# Editing a nanobody against a YqgQ family protein

Our target is a YqgQ family protein from Amphibacillus.

Target sequence: MNSFREVQQLLLRYGIITYIGDRLAEIELSLLEIEELHQQGVLDRSDYQQAVAFLLTERDKIKEERESKN

Starting nanobody: QVQLQESGGGLVQAGESLRLSCAASGGIFSHYSMGWFRQAPGKEREFVASISALDIIKYAMDFVKGRFTISRDNSKNTLYLQMNSLKPEDTAVYYCAASLRPNAVTSEEDYDYWGQGTQVTVSS

Backbone model:
Amino acid sequence: MNSFREVQQLLLRYGIITYIGDRLAEIELSLLEIEELHQQGVLDRSDYQQAVAFLLTERDKIKEERESKN
Amino acid sequence: QVQLQESGGGLVQAGESLRLSCAASGGIFSHYSMGWFRQAPGKEREFVASISALDIIKYAMDFVKGRFTISRDNSKNTLYLQMNSLKPEDTAVYYCAASLRPNAVTSEEDYDYWGQGTQVTVSS
Repeated sequence: MNSFREVQQLLLRYGIITYIGDRLAEIELSLLEIEELHQQGVLDRSDYQQAVAFLLTERDKIKEERESKN
Repeated sequence: QVQLQESGGGLVQAGESLRLSCAASGGIFSHYSMGWFRQAPGKEREFVASISALDIIKYAMDFVKGRFTISRDNSKNTLYLQMNSLKPEDTAVYYCAASLRPNAVTSEEDYDYWGQGTQVTVSS
């Protein structure tokens, strides 16, 4: 899983749209939705693990960018 | 794979404070939800506190919340447990644990990686 677009496409297969207009908020919402699909047993383990790892990596990048924005 | 090593345990008098540390290596620390568990002699291991990858904190029962504080420093790959006003009932081996789930989890079966434990002994 190599882009936020791929996470959005995965969620869309289950009728979930996470567009907000703020990337950090979209990442955090996507993590909640991915966790819910995992709890329902509808994601295979590979999709769950790849989506979570990608989203947390993107969250860390955005937080680092915002902290070093001077 | 993450490896976990607890430190900071020891023998203290009732009413004193102790801070436990858990050093993590072998992974991206900010991606793990972290937890503390403890096991007193002759008892089952029990949940103490957790802090998720999203910084959501949970404590076991109110009797530890107010005396214990969980925190993490992702820049140092370290989890902490500050224990104040210690009581003899707090005597146990304290374990650090990590979970791949990004939400706060309180059951030991949800934790994938475990440290070796550090002994805390509180004398009266």

Every structure and outcome here comes from computation, with nothing measured at the bench.

## Ser30 to Glu

We begin in the binder's CDR1, numbering sequentially along each chain. Binding after Ser30 to Glu is predicted to deteriorate. Serine hydrogen-bonds to the target's Asp60 and makes a backbone hydrogen bond with its Arg59. The mutant has no reliable pose, but we can suspect repulsion between glutamate and Asp60. The starting design remains the baseline.

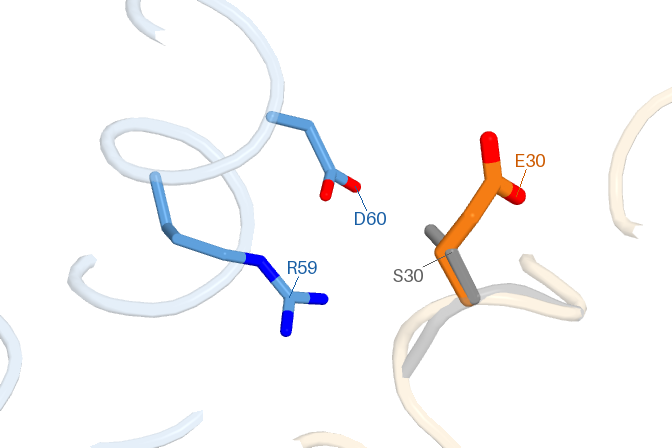
Ser30 to Glu, laid onto the baseline pose, with the old side chain gray, the new one orange, and target Arg59 and Asp60 blue. Each close-up shows one of several predicted models, with close polar atoms joined by dashes; some don't hold up in repeat predictions, and the text doesn't count them.

## Arg101 to Lys

With Arg101 to Lys in CDR3, interaction is expected to be disfavoured. Arginine only grazes the target's Glu35, His38 and Tyr48, and the mutant cannot be placed with confidence, so the contacts offer little explanation. Keeping the charge is apparently not enough. Arginine stays.

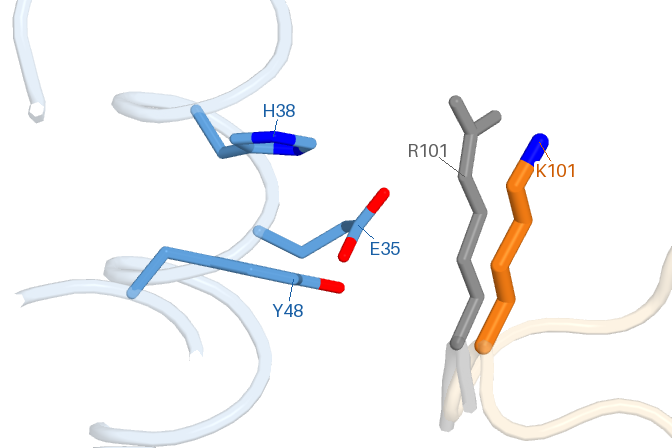
Arg101 to Lys, with target Glu35, His38 and Tyr48.

## Ala53 to Trp and Pro102 to Tyr

Together, Ala53 to Trp in CDR2 and Pro102 to Tyr in CDR3 are predicted to make a less potent binder. Alanine rests against target Leu56, with a backbone hydrogen bond to Arg59, while proline lies against target Leu31 and Val52. Aromatic rings may crowd these spots, but the pose is uncertain and we cannot blame either edit alone. Both are dropped.

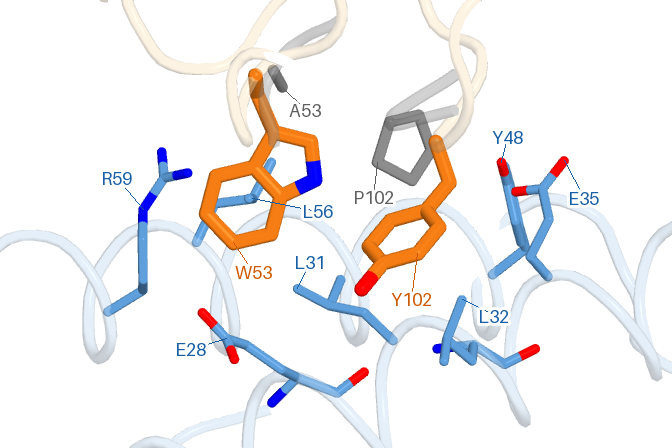
Ala53 to Trp and Pro102 to Tyr, laid onto the baseline pose, with target residues including Leu31, Tyr48, Leu56 and Arg59.

## Pro102 to Arg

Modelled binding after Pro102 to Arg deteriorates. No dependable pose emerges, though a long, charged side chain seems a poor match for the target's greasy Leu31 and Val52. The baseline stands.

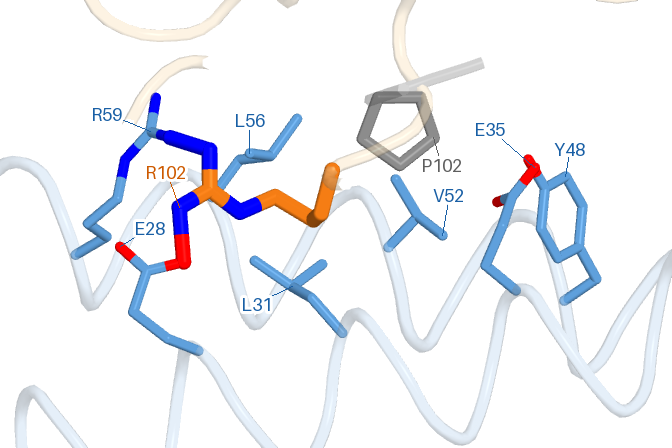
Pro102 to Arg, with target residues including Leu31, Glu35 and Val52.

## Pro102 to Val

With Pro102 to Val, interaction is predicted to be favoured. Valine keeps the packing against target Leu31 and Val52, adds Glu35, and makes backbone hydrogen bonds with Glu35 and Tyr48. Elsewhere, binder Arg101 settles against Glu35, while binder His31 loses target Thr57.

Remember that proline has no backbone NH and restricts a loop's shape. Valine plausibly frees the backbone to bond while staying compact and hydrophobic. This is our new baseline.

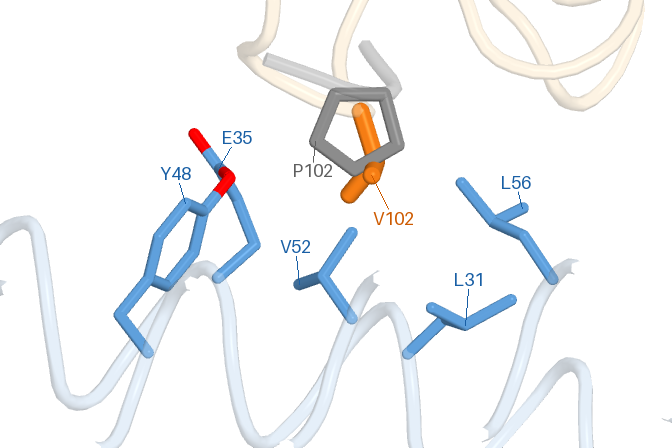
Pro102 to Val, with target Leu31, Glu35, Tyr48, Val52 and Leu56.

## Val102 to Asp

Val102 to Asp is expected to render the binder far less potent. We have no trustworthy pose, but aspartate would bring a negative charge to the target's hydrophobic Leu31 and Val52, right beside its acidic Glu35. Burial and repulsion could both be costly. We keep valine.

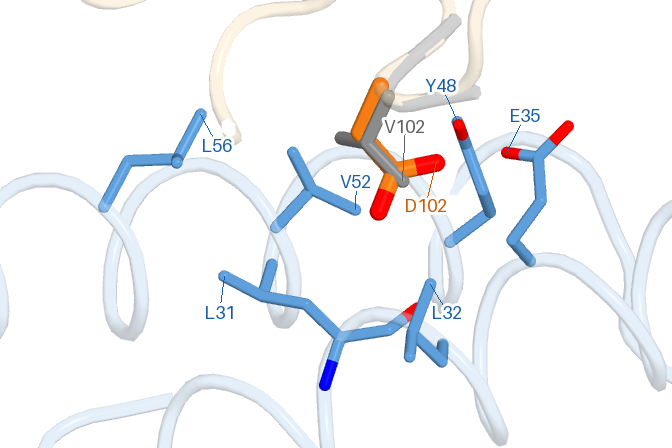
Val102 to Asp, laid onto the baseline pose, with target residues including Leu31, Glu35 and Val52.

## Ile56 to Leu

Predicted binding after Ile56 to Leu in CDR2 remains comparable. Either side chain merely brushes target Leu32, which may be why swapping isomers matters so little, even though binder Arg101 loses its packing against Glu35. The edit is not carried forward.

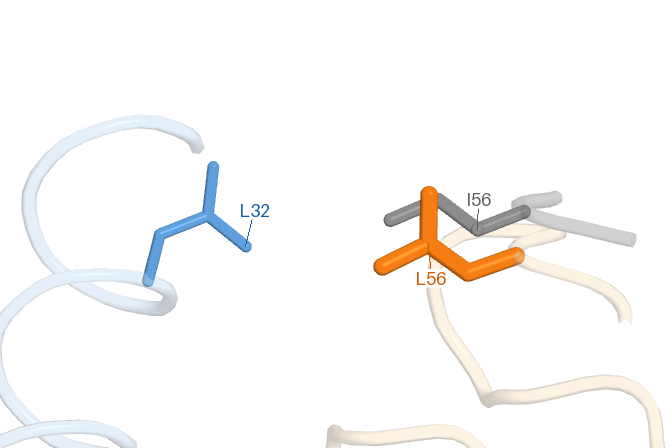
Ile56 to Leu in the binder, with target Leu32.

## Asn103 to Ile

With Asn103 to Ile in CDR3, the computed interaction is favoured. Both residues lie against target Glu35, so look at what moves around them. Binder Asp112 gains a salt bridge with target Arg45, binder His31 recovers Thr57, and binder Arg101 shifts its packing from Glu35 to Tyr48. In exchange, binder Val102 gives up its backbone bond to Glu35 and its packing against Val52. The benefit may come from this wider resettling. Ile103 joins the baseline.

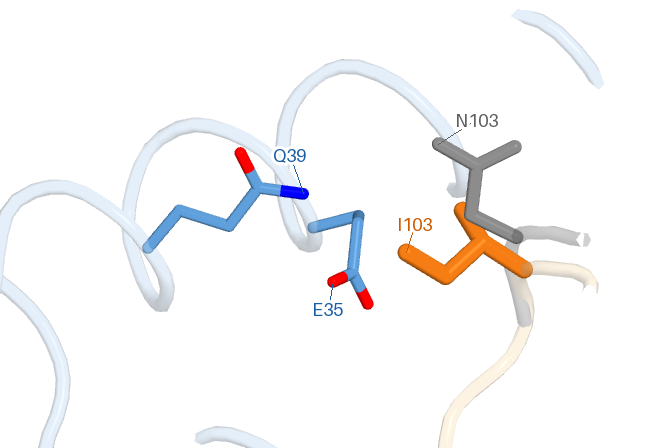
Asn103 to Ile, with target Glu35 and Gln39.

## Leu54 to Gln

Leu54 to Gln in CDR2 is predicted to leave the binder far less potent. Glutamine still touches target Leu31, as leucine does, but binder Val102 loses its own contact with Leu31. A polar amide probably unsettles a hydrophobic patch shared by two loops. Leucine stays.

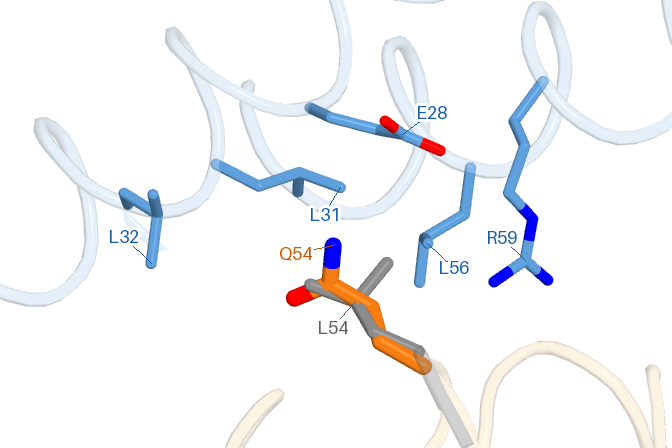
Leu54 to Gln, with target residues including Glu28, Leu31 and Leu32.

## Ser30 to Arg

Binding after Ser30 to Arg is expected to weaken. Arginine leans on target Asp60 and forms a salt bridge with it. But serine's hydrogen bonds to Arg59 and Asp60 go, as does binder His31's contact with Thr57. The charge pair apparently does not repay those losses, so we keep serine.

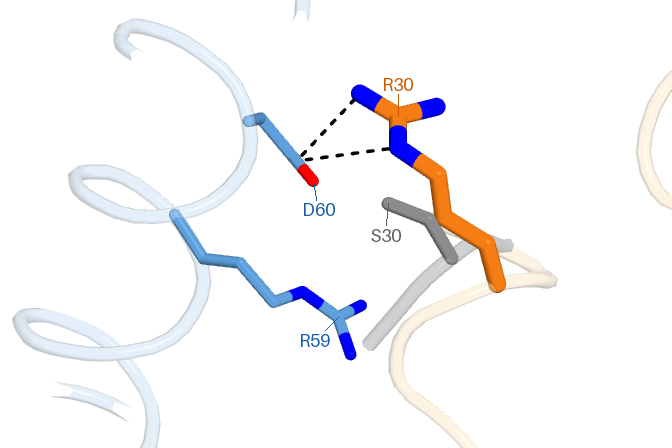
Ser30 to Arg, with target Arg59 and Asp60.

## Leu54 to Phe

With Leu54 to Phe, interaction is predicted to be strongly disfavoured. The ring keeps target Leu31 and reaches Glu28, while binder Val102 regains Val52 but loses Leu31. Notice that glutamine causes that same loss. This suggests that position 54 needs a suitable shape as well as hydrophobicity. The baseline is unchanged.

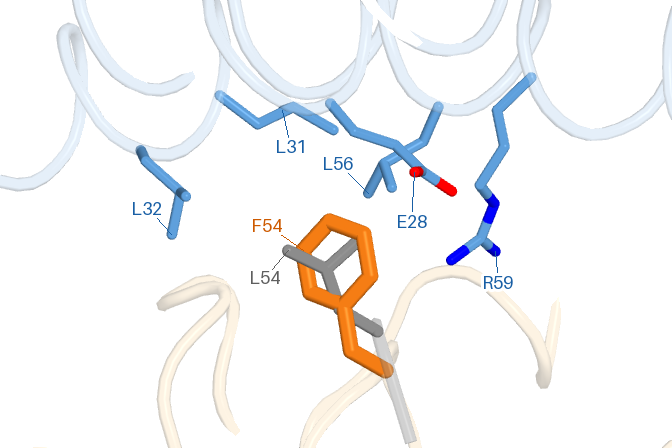
Leu54 to Phe, with target residues including Glu28, Leu31 and Leu32.

## Ser30 to Asn and Ile103 to His

Ser30 to Asn with Ile103 to His gives a binder modelled as far less potent. Yet asparagine preserves serine's bonds to target Arg59 and Asp60, and histidine adds a hydrogen bond to the existing packing against target Glu35. Binder Val102 even recovers Val52 and its backbone bond to Glu35. The contacts do not explain this result, and we cannot separate the edits. Neither is kept.

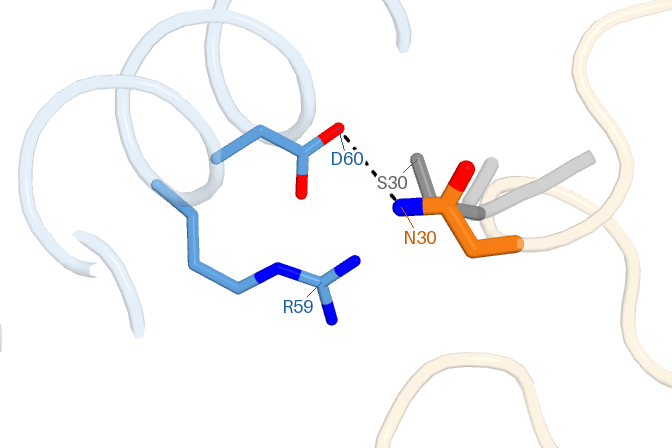
Ser30 to Asn, with target Arg59 and Asp60.

## Ala53 to Val and Ile56 to Ala

Binding after Ala53 to Val and Ile56 to Ala is predicted to improve. In the current baseline, Ala53 offers only its backbone bond to target Arg59. Valine keeps that and adds packing against target Leu56. The binder's own position 56 has no steady contact before or after. Meanwhile, binder Leu54 picks up Glu28, and Val102 regains Val52 and the backbone bond to Glu35.

Valine plausibly fills a small gap, though trimming Ile56 could contribute too. Both edits enter the baseline.

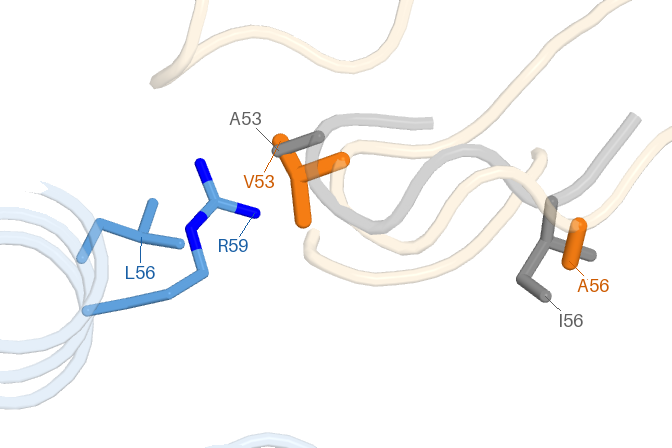
Ala53 to Val and Ile56 to Ala in the binder, with target Leu56 and Arg59.

## Val53 to Ala and Arg101 to Leu

With Val53 to Ala and Arg101 to Leu, interaction is expected to be strongly disfavoured. By now, Arg101 forms a salt bridge with target Glu35 and rests against His38 and Tyr48. Leucine keeps only Tyr48, and alanine lets go of target Leu56. Binder Leu54 also shifts from Glu28 to Leu31, and Val102 loses its backbone bond to Glu35. Either edit could be costly, and we keep neither.

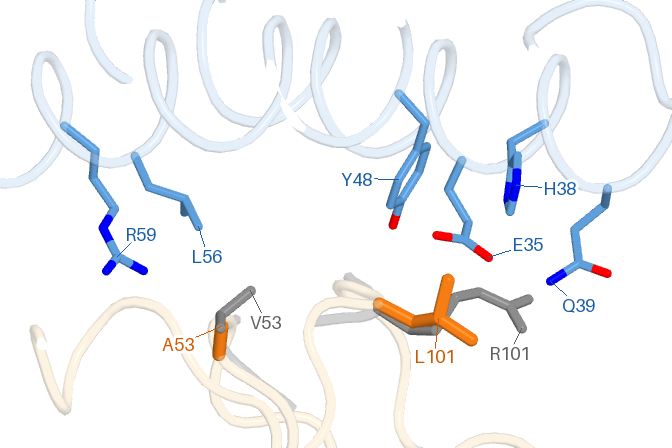
Val53 to Ala and Arg101 to Leu, with target residues including Glu35, His38, Tyr48 and Leu56.

## Arg101 to Lys on the current baseline

Here, Arg101 to Lys is predicted to render the binder less potent. Lysine keeps the salt bridge and lies against target Glu35, and binder Leu100 gains a backbone bond to Tyr48. But the packing against His38 and Tyr48 disappears. Arginine's flat guanidinium group probably suits those rings better, and we retain it.

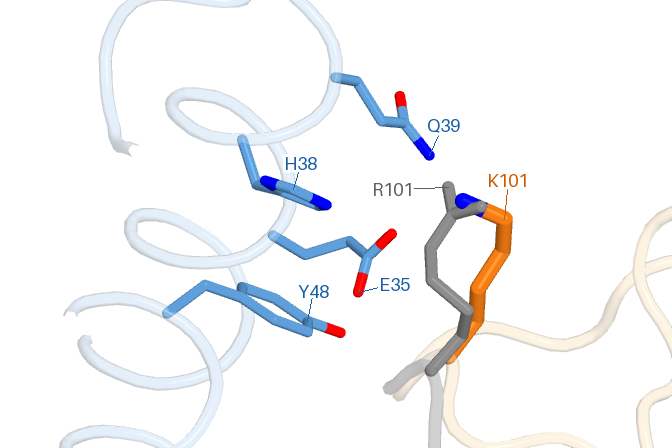
Arg101 to Lys, with target Glu35, His38, Gln39 and Tyr48.

## Arg101 to Leu

Computed binding after Arg101 to Leu alone deteriorates. Leucine holds on to target Tyr48 but loses His38 and the salt bridge with Glu35, so the baseline stands. The drop is smaller than when Val53 to Ala comes along, which suggests that Val53 makes a contribution of its own.

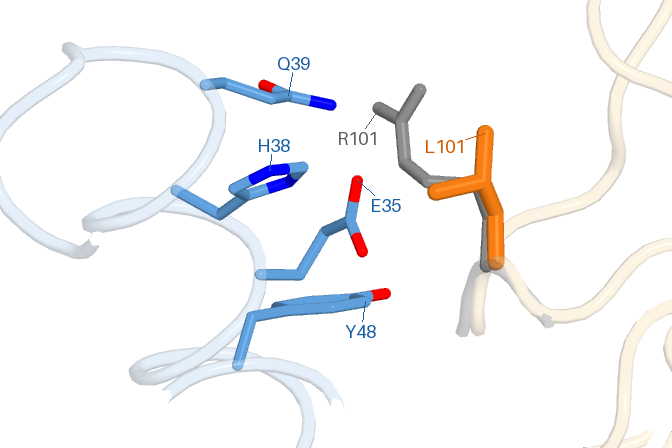
Arg101 to Leu, with target Glu35, His38, Gln39 and Tyr48.

## The resulting design and what the target wants

The best design overall carries Ala53 to Val, Ile56 to Ala, Pro102 to Val and Asn103 to Ile. It is predicted to bind far better than the start, with a confidently modelled interface on the target's helices.

Final sequence: QVQLQESGGGLVQAGESLRLSCAASGGIFSHYSMGWFRQAPGKEREFVASISVLDAIKYAMDFVKGRFTISRDNSKNTLYLQMNSLKPEDTAVYYCAASLRVIAVTSEEDYDYWGQGTQVTVSS

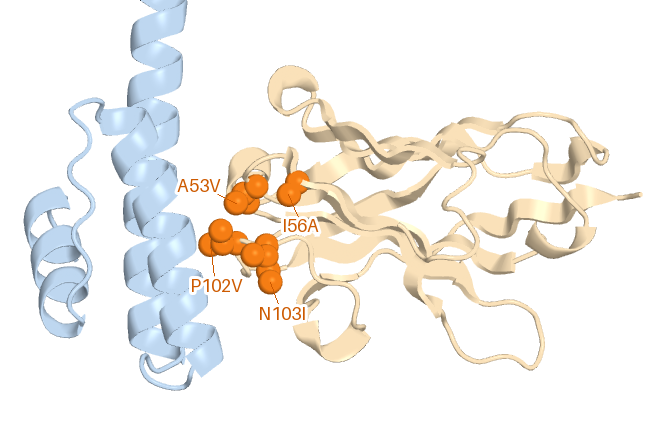
The final complex, with the target pale blue, the binder pale orange, and side chains that differ from the start as orange spheres.

So what do the predictions favour? First, they favour modestly sized hydrophobic side chains on the binder. Val102 meets target Leu31 and Val52, with backbone bonds to Glu35 and Tyr48. Val53 covers target Leu56, Leu54 lies against Glu28 and Leu32, and Ile103 rests on Glu35.

Second, they favour particular polar partners. Binder Arg101 pairs with target Glu35 while touching His38 and Tyr48, and a small Ser30 bonds to target Arg59 and Asp60. Binder His31 also bonds to Asp60, and Asp112 pairs with target Arg45, though no edit tests either. Binder position 56 appears tolerant.

Finally, the predictions argue against charge at binder positions 30 and 102, glutamine or phenylalanine at 54, lysine or leucine at 101, and large aromatics at 53 and 102 together. They also caution against adding a salt bridge or hydrogen bond for its own sake: this target seems to care more about how the loops fit together.